# Refining a minibinder against an Entomospira phosphopantetheinyl transferase

The binder covered a patch of helices and loops on a 4'-phosphopantetheinyl transferase superfamily protein from Entomospira. Aromatic and aliphatic side chains lay there among charged ones, offering both nonpolar packing and polar partners.

Target sequence: MISDVISIGHDICLIDRFEPLLYREAFLKTIFGDEELNQAESRNQYKSQYLAGSWVAKESLSKAFGLGIFDWYLPDAQWLHSQQKGGRMWFFTETCGLNPRGYIVKTSVSYESNLASAVTIVLKS

Starting minibinder, 85 residues: SLAPIPADSPAGRALIAETRRVVKRFRRAIYRDMMNGVDNAPEIRELISEFLALADRLPERARHLKRQAETEIRNVLGQLRREAQ

Modelled complex:
Amino acid sequence: MISDVISIGHDICLIDRFEPLLYREAFLKTIFGDEELNQAESRNQYKSQYLAGSWVAKESLSKAFGLGIFDWYLPDAQWLHSQQKGGRMWFFTETCGLNPRGYIVKTSVSYESNLASAVTIVLKS
Amino acid sequence: SLAPIPADSPAGRALIAETRRVVKRFRRAIYRDMMNGVDNAPEIRELISEFLALADRLPERARHLKRQAETEIRNVLGQLRREAQ
Repeated sequence: MISDVISIGHDICLIDRFEPLLYREAFLKTIFGDEELNQAESRNQYKSQYLAGSWVAKESLSKAFGLGIFDWYLPDAQWLHSQQKGGRMWFFTETCGLNPRGYIVKTSVSYESNLASAVTIVLKS
Repeated sequence: SLAPIPADSPAGRALIAETRRVVKRFRRAIYRDMMNGVDNAPEIRELISEFLALADRLPERARHLKRQAETEIRNVLGQLRREAQ
């Protein structure tokens, strides 16, 4: 059964903005959860792209839920690679300020040159 | 300072709302420093001071907000101190 789409969010960011941030781990921890940072470390030359994908995914997610990106604790929603899924998916803490329980959240991230783009749709479950 | 304000009171609700606004401004200042390469250390330090002035009065139901903000502040202060060297 296909649920009705409740909302959509979209955003785009420059990948290279994350290059100088790789040495500022404490600032990255205000945005990214520990596992997001761990997975990014394993990406070698694609570390900035991996983090930019997480960032733009969180921006699109925030827009889809109608919140500003600074209104909630961003590490409470981690955009993580899952070997079982074969791609990235959301992991939410119990205290996530978006209150995602009761919704189906779908996010797609694409890369082109120095750009990362994300779309999030929210459906009632 | 003062004893914590009861959470269910209008004053308690107002204090939580003010604290959320300060935390939002703190996160925004970090974002601007991080993404735009602008030295926002003075603004960040001022916002930390504003938060600390509110934190001891927060009611129990705001414990999660307080803990998250304190963790962010501890991490950010460490980074700013290292960069000031």

On the binder's helix 1, Lys24, Arg27, Arg28 and Tyr31 gathered around target Phe70, while Met34 and Met35 met a hydrophobic patch that included target Leu21. Helix 3 ran from target Thr95 and Tyr73 to target Phe27 and Arg24.

All structures were computed, and each change's effect was judged from the predicted interface rather than measured. Every step began from the running best, initially the starting design.

## Step 1: Lys24 to Tyr and Arg27 to Leu

Changing Lys24 to Tyr and Arg27 to Leu sent computed binding sharply down. On helix 1, Lys24 had formed a salt bridge with target Asp71, and Arg27 a hydrogen bond to the backbone of target Trp72. Losing both positive side chains may have released this loop, but the variant could not be placed reliably. The starting design stayed.

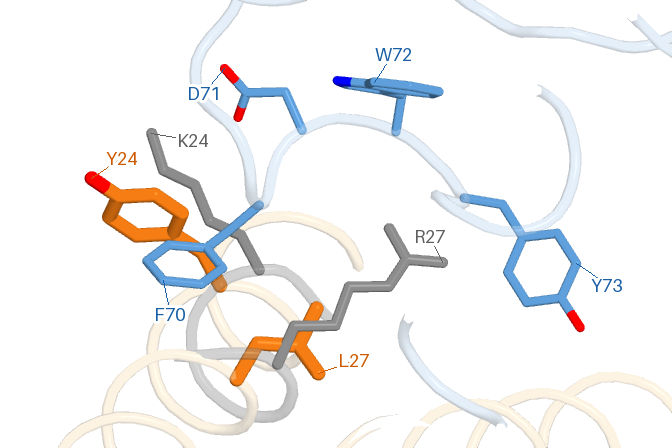
Lys24 to Tyr and Arg27 to Leu, overlaid on the earlier pose near target Phe70, Asp71 and Trp72, with old side chains gray, new ones orange and target residues blue. Throughout, dashed lines are the polar contacts of just the one model drawn; the text follows the consensus of the predictions, so the two can differ.

## Step 2: Asp33 to Asn and Thr71 to Gln

With Asp33 changed to Asn and Thr71 to Gln, the design was predicted to bind better and became the running best. On helix 1, the neutral amide replaced a salt bridge to target Arg24 with hydrogen bonds, while Met35 and Asn36 gained hydrogen bonds to target Arg17. Gln71, on helix 3, only grazed target Tyr73. The new polar network may have helped, though neither change was tested alone.

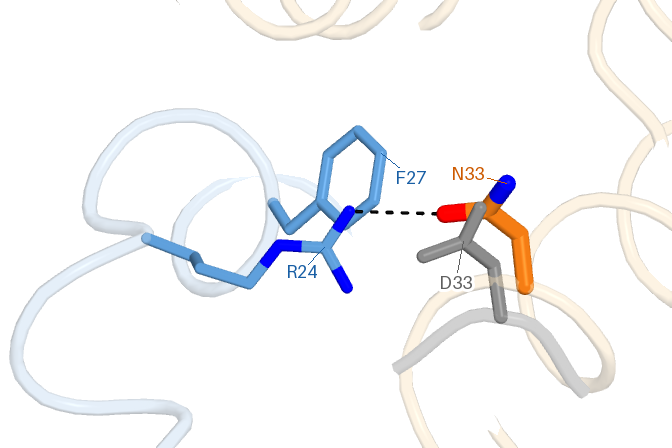
Asp33 to Asn beside target Arg24 and Phe27.

## Step 3: Met34 to Val and Arg67 to Tyr

Predicted binding fell steeply when Met34 went to Val and Arg67 to Tyr, and both were dropped. Met34 had nestled against target Leu21, Phe27 and Ile31, whereas Arg67 on helix 3 had no lasting partner. No dependable pose emerged, but short, branched valine plausibly failed to fill methionine's space.

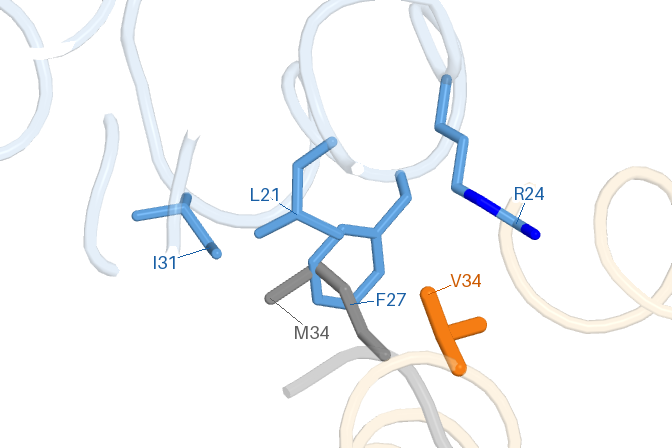
Met34 to Val among target Leu21, Phe27 and Ile31.

## Step 4: Leu80 to Ile and Arg82 to Trp

The variant carrying Leu80 to Ile and Arg82 to Trp was predicted to bind worse and was set aside. These positions, late in helix 3, lost their faint contacts with target Phe27 and Ala26. Hydrogen bonds from Arg27 and Asn33 also disappeared, suggesting that the effect spread to helix 1.

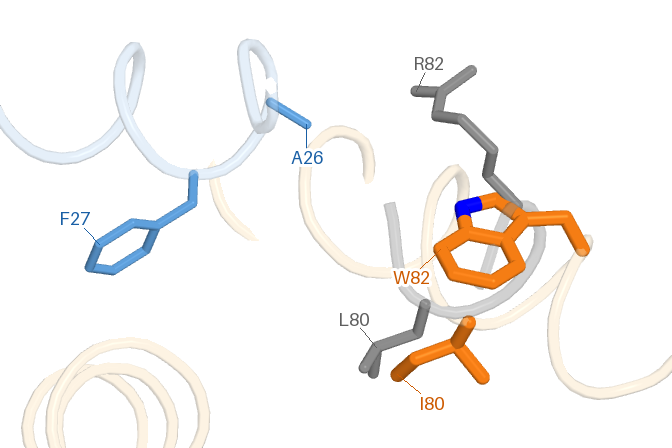
Leu80 to Ile and Arg82 to Trp near target Ala26 and Phe27.

## Step 5: Gln79 to Glu

Changing Gln79 to Glu lowered computed binding, so glutamine stayed. From helix 3 it had rested against target Arg24, Ala26 and Phe27 and hydrogen-bonded to the backbone of target Ala26. Glutamate gained a salt bridge to target Arg24 but lost that bond and the aromatic contact. An amide can donate a hydrogen bond where a carboxylate cannot, which probably mattered more than the added charge.

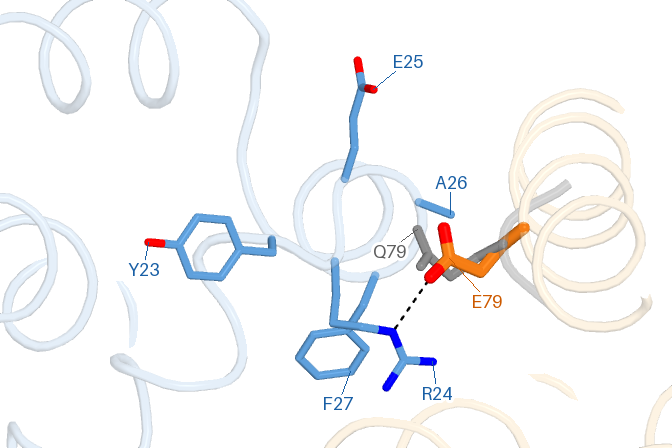
Gln79 to Glu beside target Arg24, Ala26 and Phe27.

## Step 6: Arg28 to Ile

Predicted binding held about level when Arg28 went to Ile, and the change was not kept. Both side chains leaned from helix 1 onto target Phe70, so the contact apparently relied on nonpolar carbons, which either could supply.

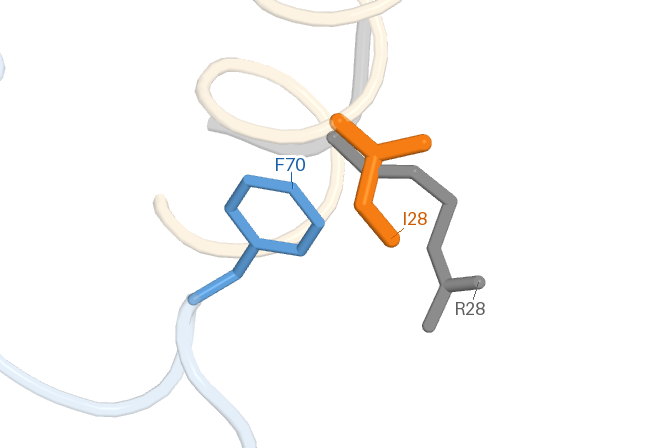
Arg28 to Ile beside target Phe70.

## Step 7: Asn33 to Arg and Glu72 to Pro

Changing Asn33 to Arg and Glu72 to Pro drove computed binding far down, and neither was retained. Arg33 lost asparagine's hydrogen bonds to target Arg24, whose like charge may have repelled it. Pro72 touched target Thr30 in place of target Tyr73, and proline could also have distorted helix 3. Either change might explain the loss.

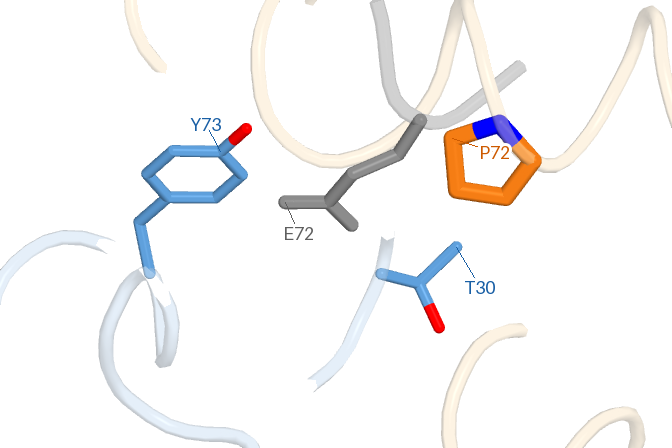
Glu72 to Pro with target Thr30 and Tyr73.

## Step 8: Tyr31 to Phe

Trimming Tyr31 to Phe made little difference to predicted binding, and tyrosine remained. Removing the hydroxyl cost a hydrogen bond to target Arg17, but the ring still lay against target Trp55 and Phe70. Aromatic packing seemed to be the main job of this helix 1 position.

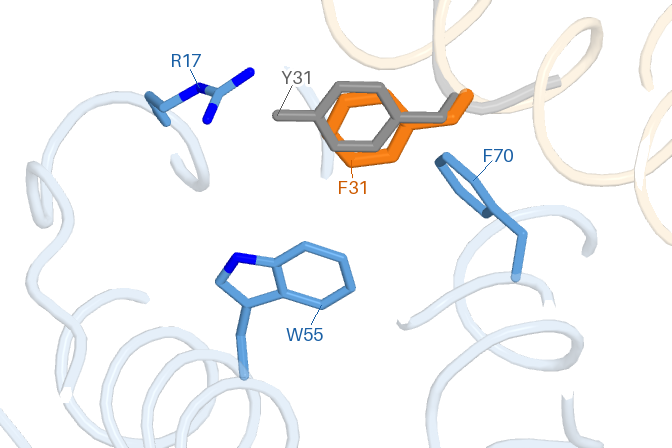
Tyr31 to Phe among target Arg17, Trp55 and Phe70.

## Step 9: Met34 to Tyr and Glu83 to Asp

After Met34 went to Tyr and Glu83 to Asp, the design was predicted to bind far worse and was discarded. Its placement was uncertain. A rigid ring may have fitted poorly among target Leu21, Phe27 and Ile31, while the shorter acid near the end of helix 3 may have struggled to keep the salt bridge to target Arg24.

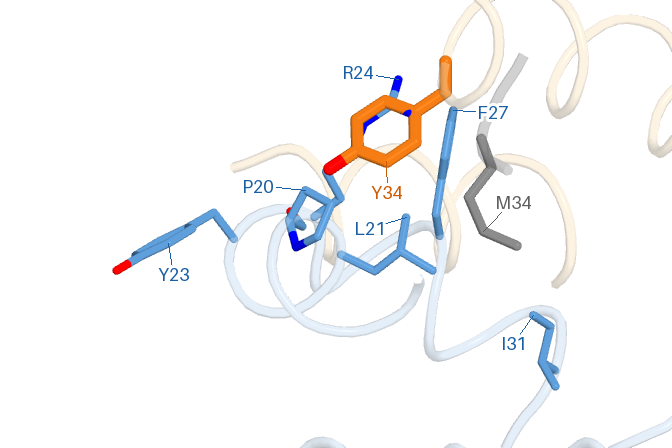
Met34 to Tyr, overlaid on the earlier pose near target Leu21, Phe27 and Ile31.

## Step 10: Glu72 to Ala and Asn75 to Gln

A large drop in computed binding followed Glu72 to Ala and Asn75 to Gln, leaving the running best in place. On helix 3, Glu72 had lain against target Tyr73 and Asn75 against target Ala26. Alanine may have been too short or glutamine too long, but there was no trustworthy pose to examine.

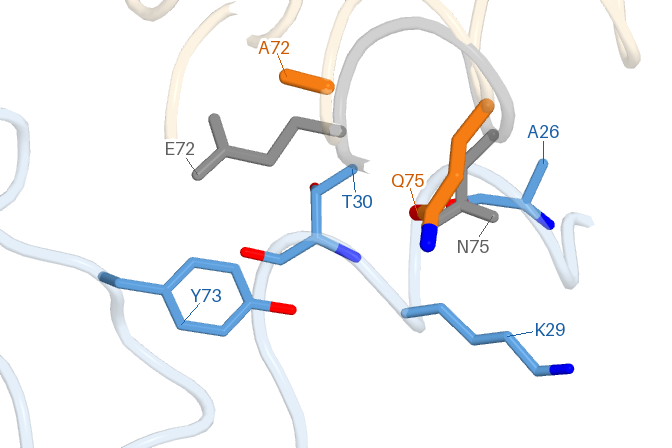
Glu72 to Ala and Asn75 to Gln near target Ala26, Lys29, Thr30 and Tyr73.

## Step 11: Gln68 to Asn

Shortening Gln68 to Asn raised computed binding and gave a new running best. This helix 3 residue stayed against target Tyr73 but gave up its hydrogen bond to target Asp76, and Met35 lost its backbone bond to target Arg17. The contacts did not explain the gain.

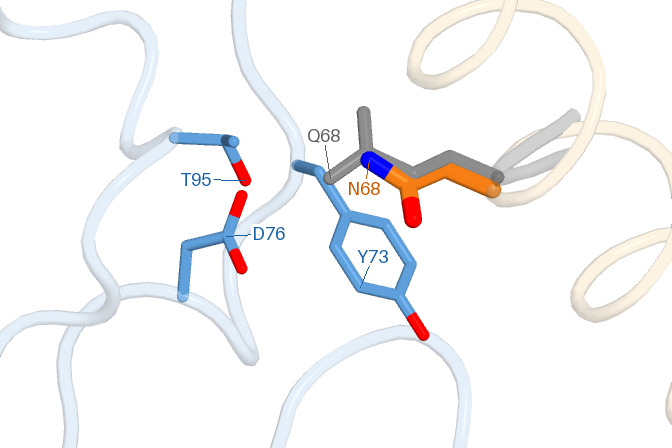
Gln68 to Asn near target Tyr73, Asp76 and Thr95.

## Step 12: Ile30 to Val and Gly78 to Glu

Computed binding went up with Ile30 to Val and Gly78 to Glu, and both were carried forward. On helix 1, Ile30 had only brushed target Thr30, whereas valine settled against target Phe27. Glu78 gave helix 3 a new contact with target Ala26, and glutamate generally favors helices more than glycine does.

Met35 and Gln79 also gained contacts with target Phe27, although Asn33 lost its hydrogen bonds to target Arg24. Together, the changes may have seated the binder more snugly around that ring.

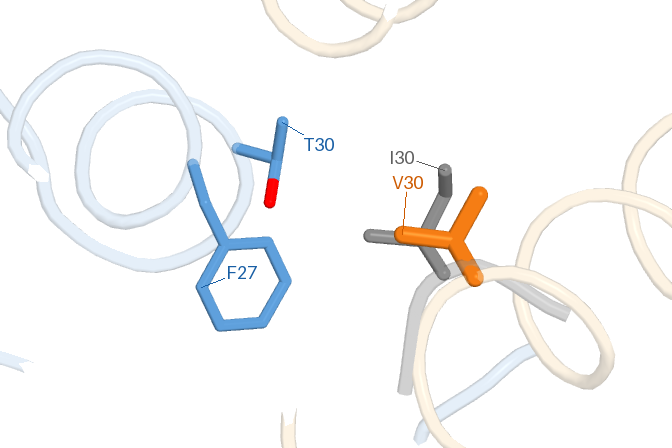
Ile30 to Val beside target Phe27 and Thr30.

## Step 13: Gln71 to His and Glu83 to Arg

With Gln71 changed to His and Glu83 to Arg, the design was predicted to bind about as well and was not adopted. Histidine, like glutamine, only skimmed target Tyr73. Arg83 traded a salt bridge for a like charge near target Arg24. Either the bridge contributed little, or new packing by Glu72 and Asn75 compensated.

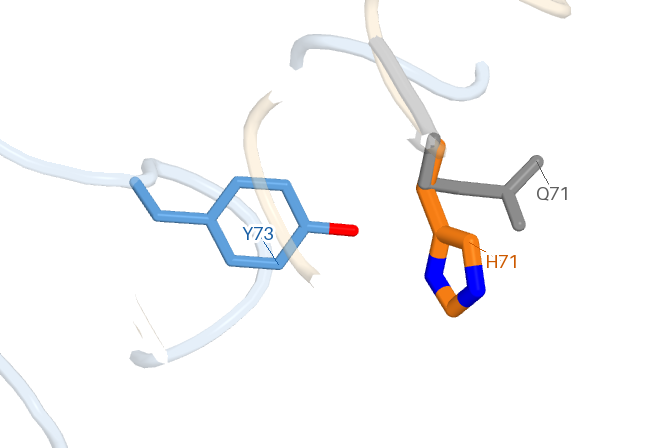
Gln71 to His near target Tyr73.

## Step 14: Val76 to Ile

Enlarging Val76 to Ile left computed binding essentially unchanged, so valine stayed. It had scarcely reached target Thr30 from helix 3, while isoleucine pressed against target Phe27 and Thr30. Met35 lost touch with target Phe18, however, perhaps offsetting the extra packing.

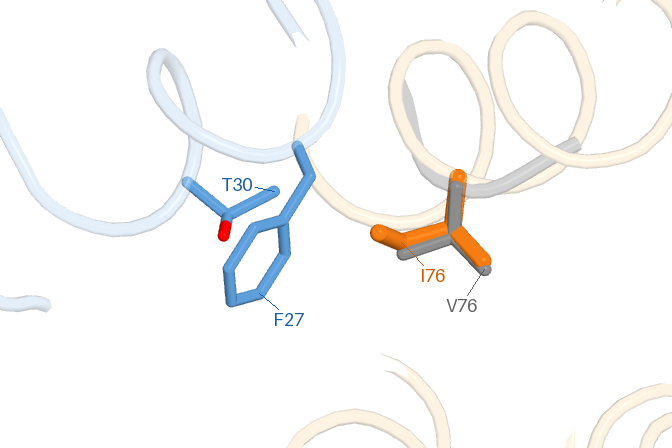
Val76 to Ile beside target Phe27 and Thr30.

## Step 15: Glu72 to Arg and Val76 to His

The pairing of Glu72 to Arg and Val76 to His was predicted to bind much worse and was dropped. Glutamate's packing against target Tyr73 dwindled to a glancing contact, His76 found no steady partner, and His64 no longer lay against target Thr95. Reversed charge or added bulk may have unsettled helix 3.

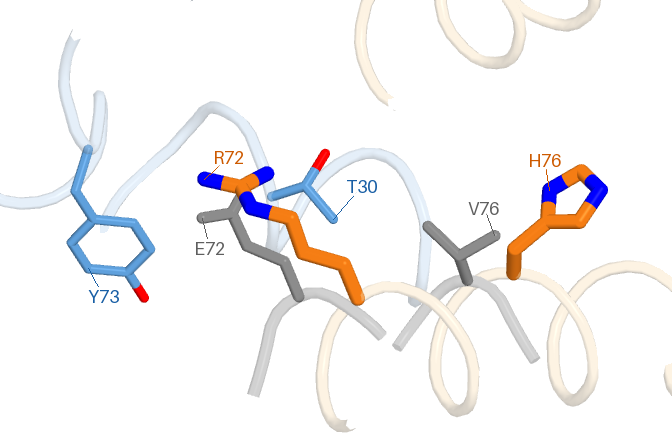
Glu72 to Arg and Val76 to His near target Thr30 and Tyr73.

## Step 16: Lys24 to Asn and Arg82 to His

Computed binding hardly moved when Lys24 went to Asn and Arg82 to His, and the running best stood. Asn24 replaced lysine's packing and salt bridge with a hydrogen bond to target Asp71. His82 lost only marginal contacts with target Glu25 and Ala26. A positive charge at binder position 24 thus seemed dispensable, pointing to Leu27 or the bulk of Tyr24 as the trouble in step 1.

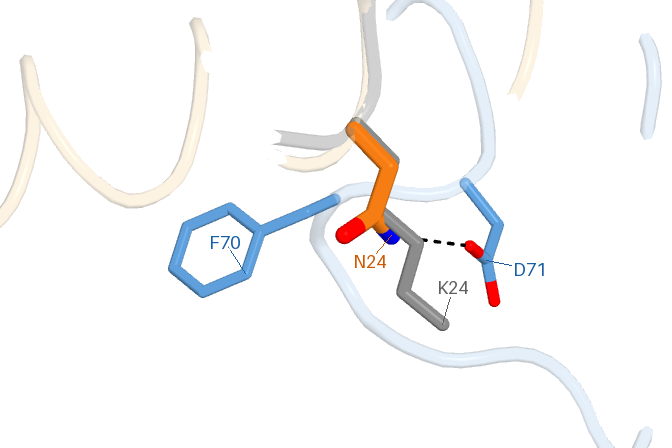
Lys24 to Asn beside target Phe70 and Asp71.

## Step 17: Asn33 to Asp and Glu83 to Phe

Returning Asn33 to Asp while changing Glu83 to Phe cut predicted binding severely, and neither was kept. Asp33 regained its salt bridge to target Arg24, while Phe83 exchanged glutamate's bridge for packing against target Arg24 and Phe27. These reasonable-looking contacts did not account for the loss.

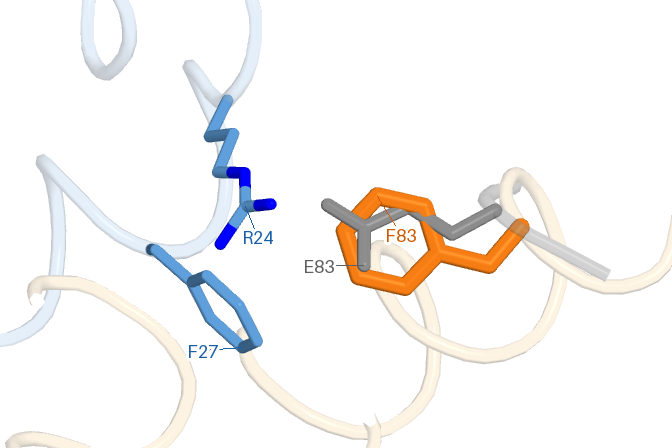
Glu83 to Phe beside target Arg24 and Phe27.

## Step 18: Arg27 to Glu and Met34 to Trp

Changing Arg27 to Glu and Met34 to Trp brought computed binding far down, and the variant was discarded. Arg27 had hydrogen-bonded to the backbone of target Phe70 and lain against target Trp72, while Met34 had packed against target Arg24 and Phe27. No reliable pose resulted. Glutamate could not donate such a bond, and tryptophan was plausibly too bulky.

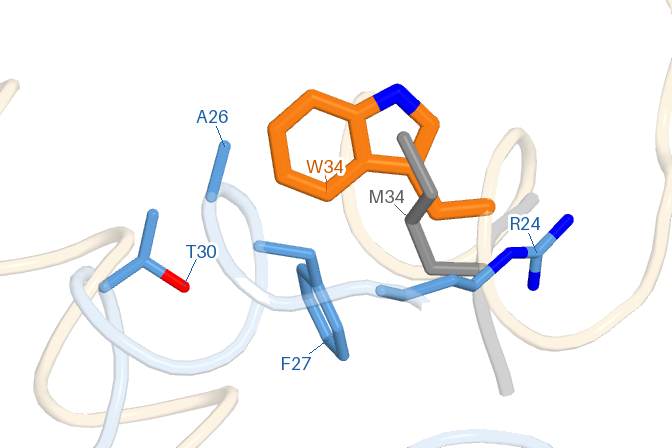
Met34 to Trp, overlaid on the earlier pose near target Arg24, Ala26, Phe27 and Thr30.

## The resulting design

The overall best came from step 12 and combined Ile30 to Val, Asp33 to Asn, Gln68 to Asn, Thr71 to Gln and Gly78 to Glu. It was predicted to bind far better than the start, with a confidently modelled interface.

Final sequence: SLAPIPADSPAGRALIAETRRVVKRFRRAVYRNMMNGVDNAPEIRELISEFLALADRLPERARHLKRNAEQEIRNVLEQLRREAQ

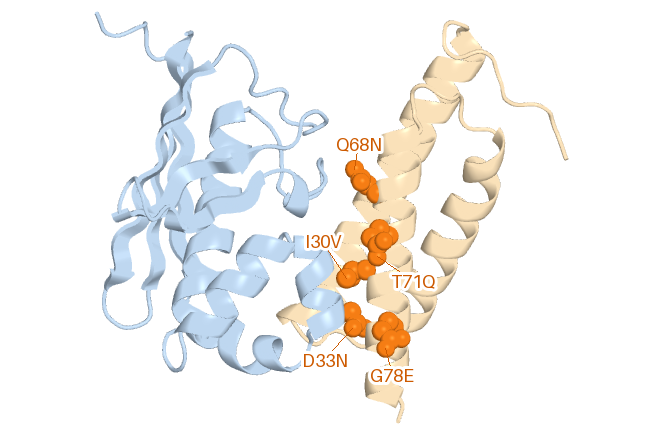
The whole final complex, with the target pale blue, the binder pale orange and side chains that differ from the start as orange spheres.

## What this target wants from a binder

On helix 1, the predictions favored hydrophobic side chains of fitting size: Val30 and flexible Met34 against target Phe27, Met35 against target Phe18 and Leu21, and an aromatic ring at position 31 against target Trp55 and Phe70. Long, hydrogen-bonding Arg27 held the target's loop backbone.

On helix 3, they favored Asn68 and Glu72 against target Tyr73, Glu78 against target Ala26, and neutral Gln79 bonding to the nearby target backbone. Of these preferences, only Asn68 over glutamine and Gln79 over glutamate were isolated by single changes. Binder positions 24, 28, 71, 76, 82 and 83 each tolerated at least one alternative.

The predictions argued against replacing Arg27, Met34 or Glu72, since every variant that did so fared far worse, although each carried a second change. They also gave no support to adding charges beside target Arg24: designs with neutral amides at binder positions 33 and 79 came out ahead of those making salt bridges there.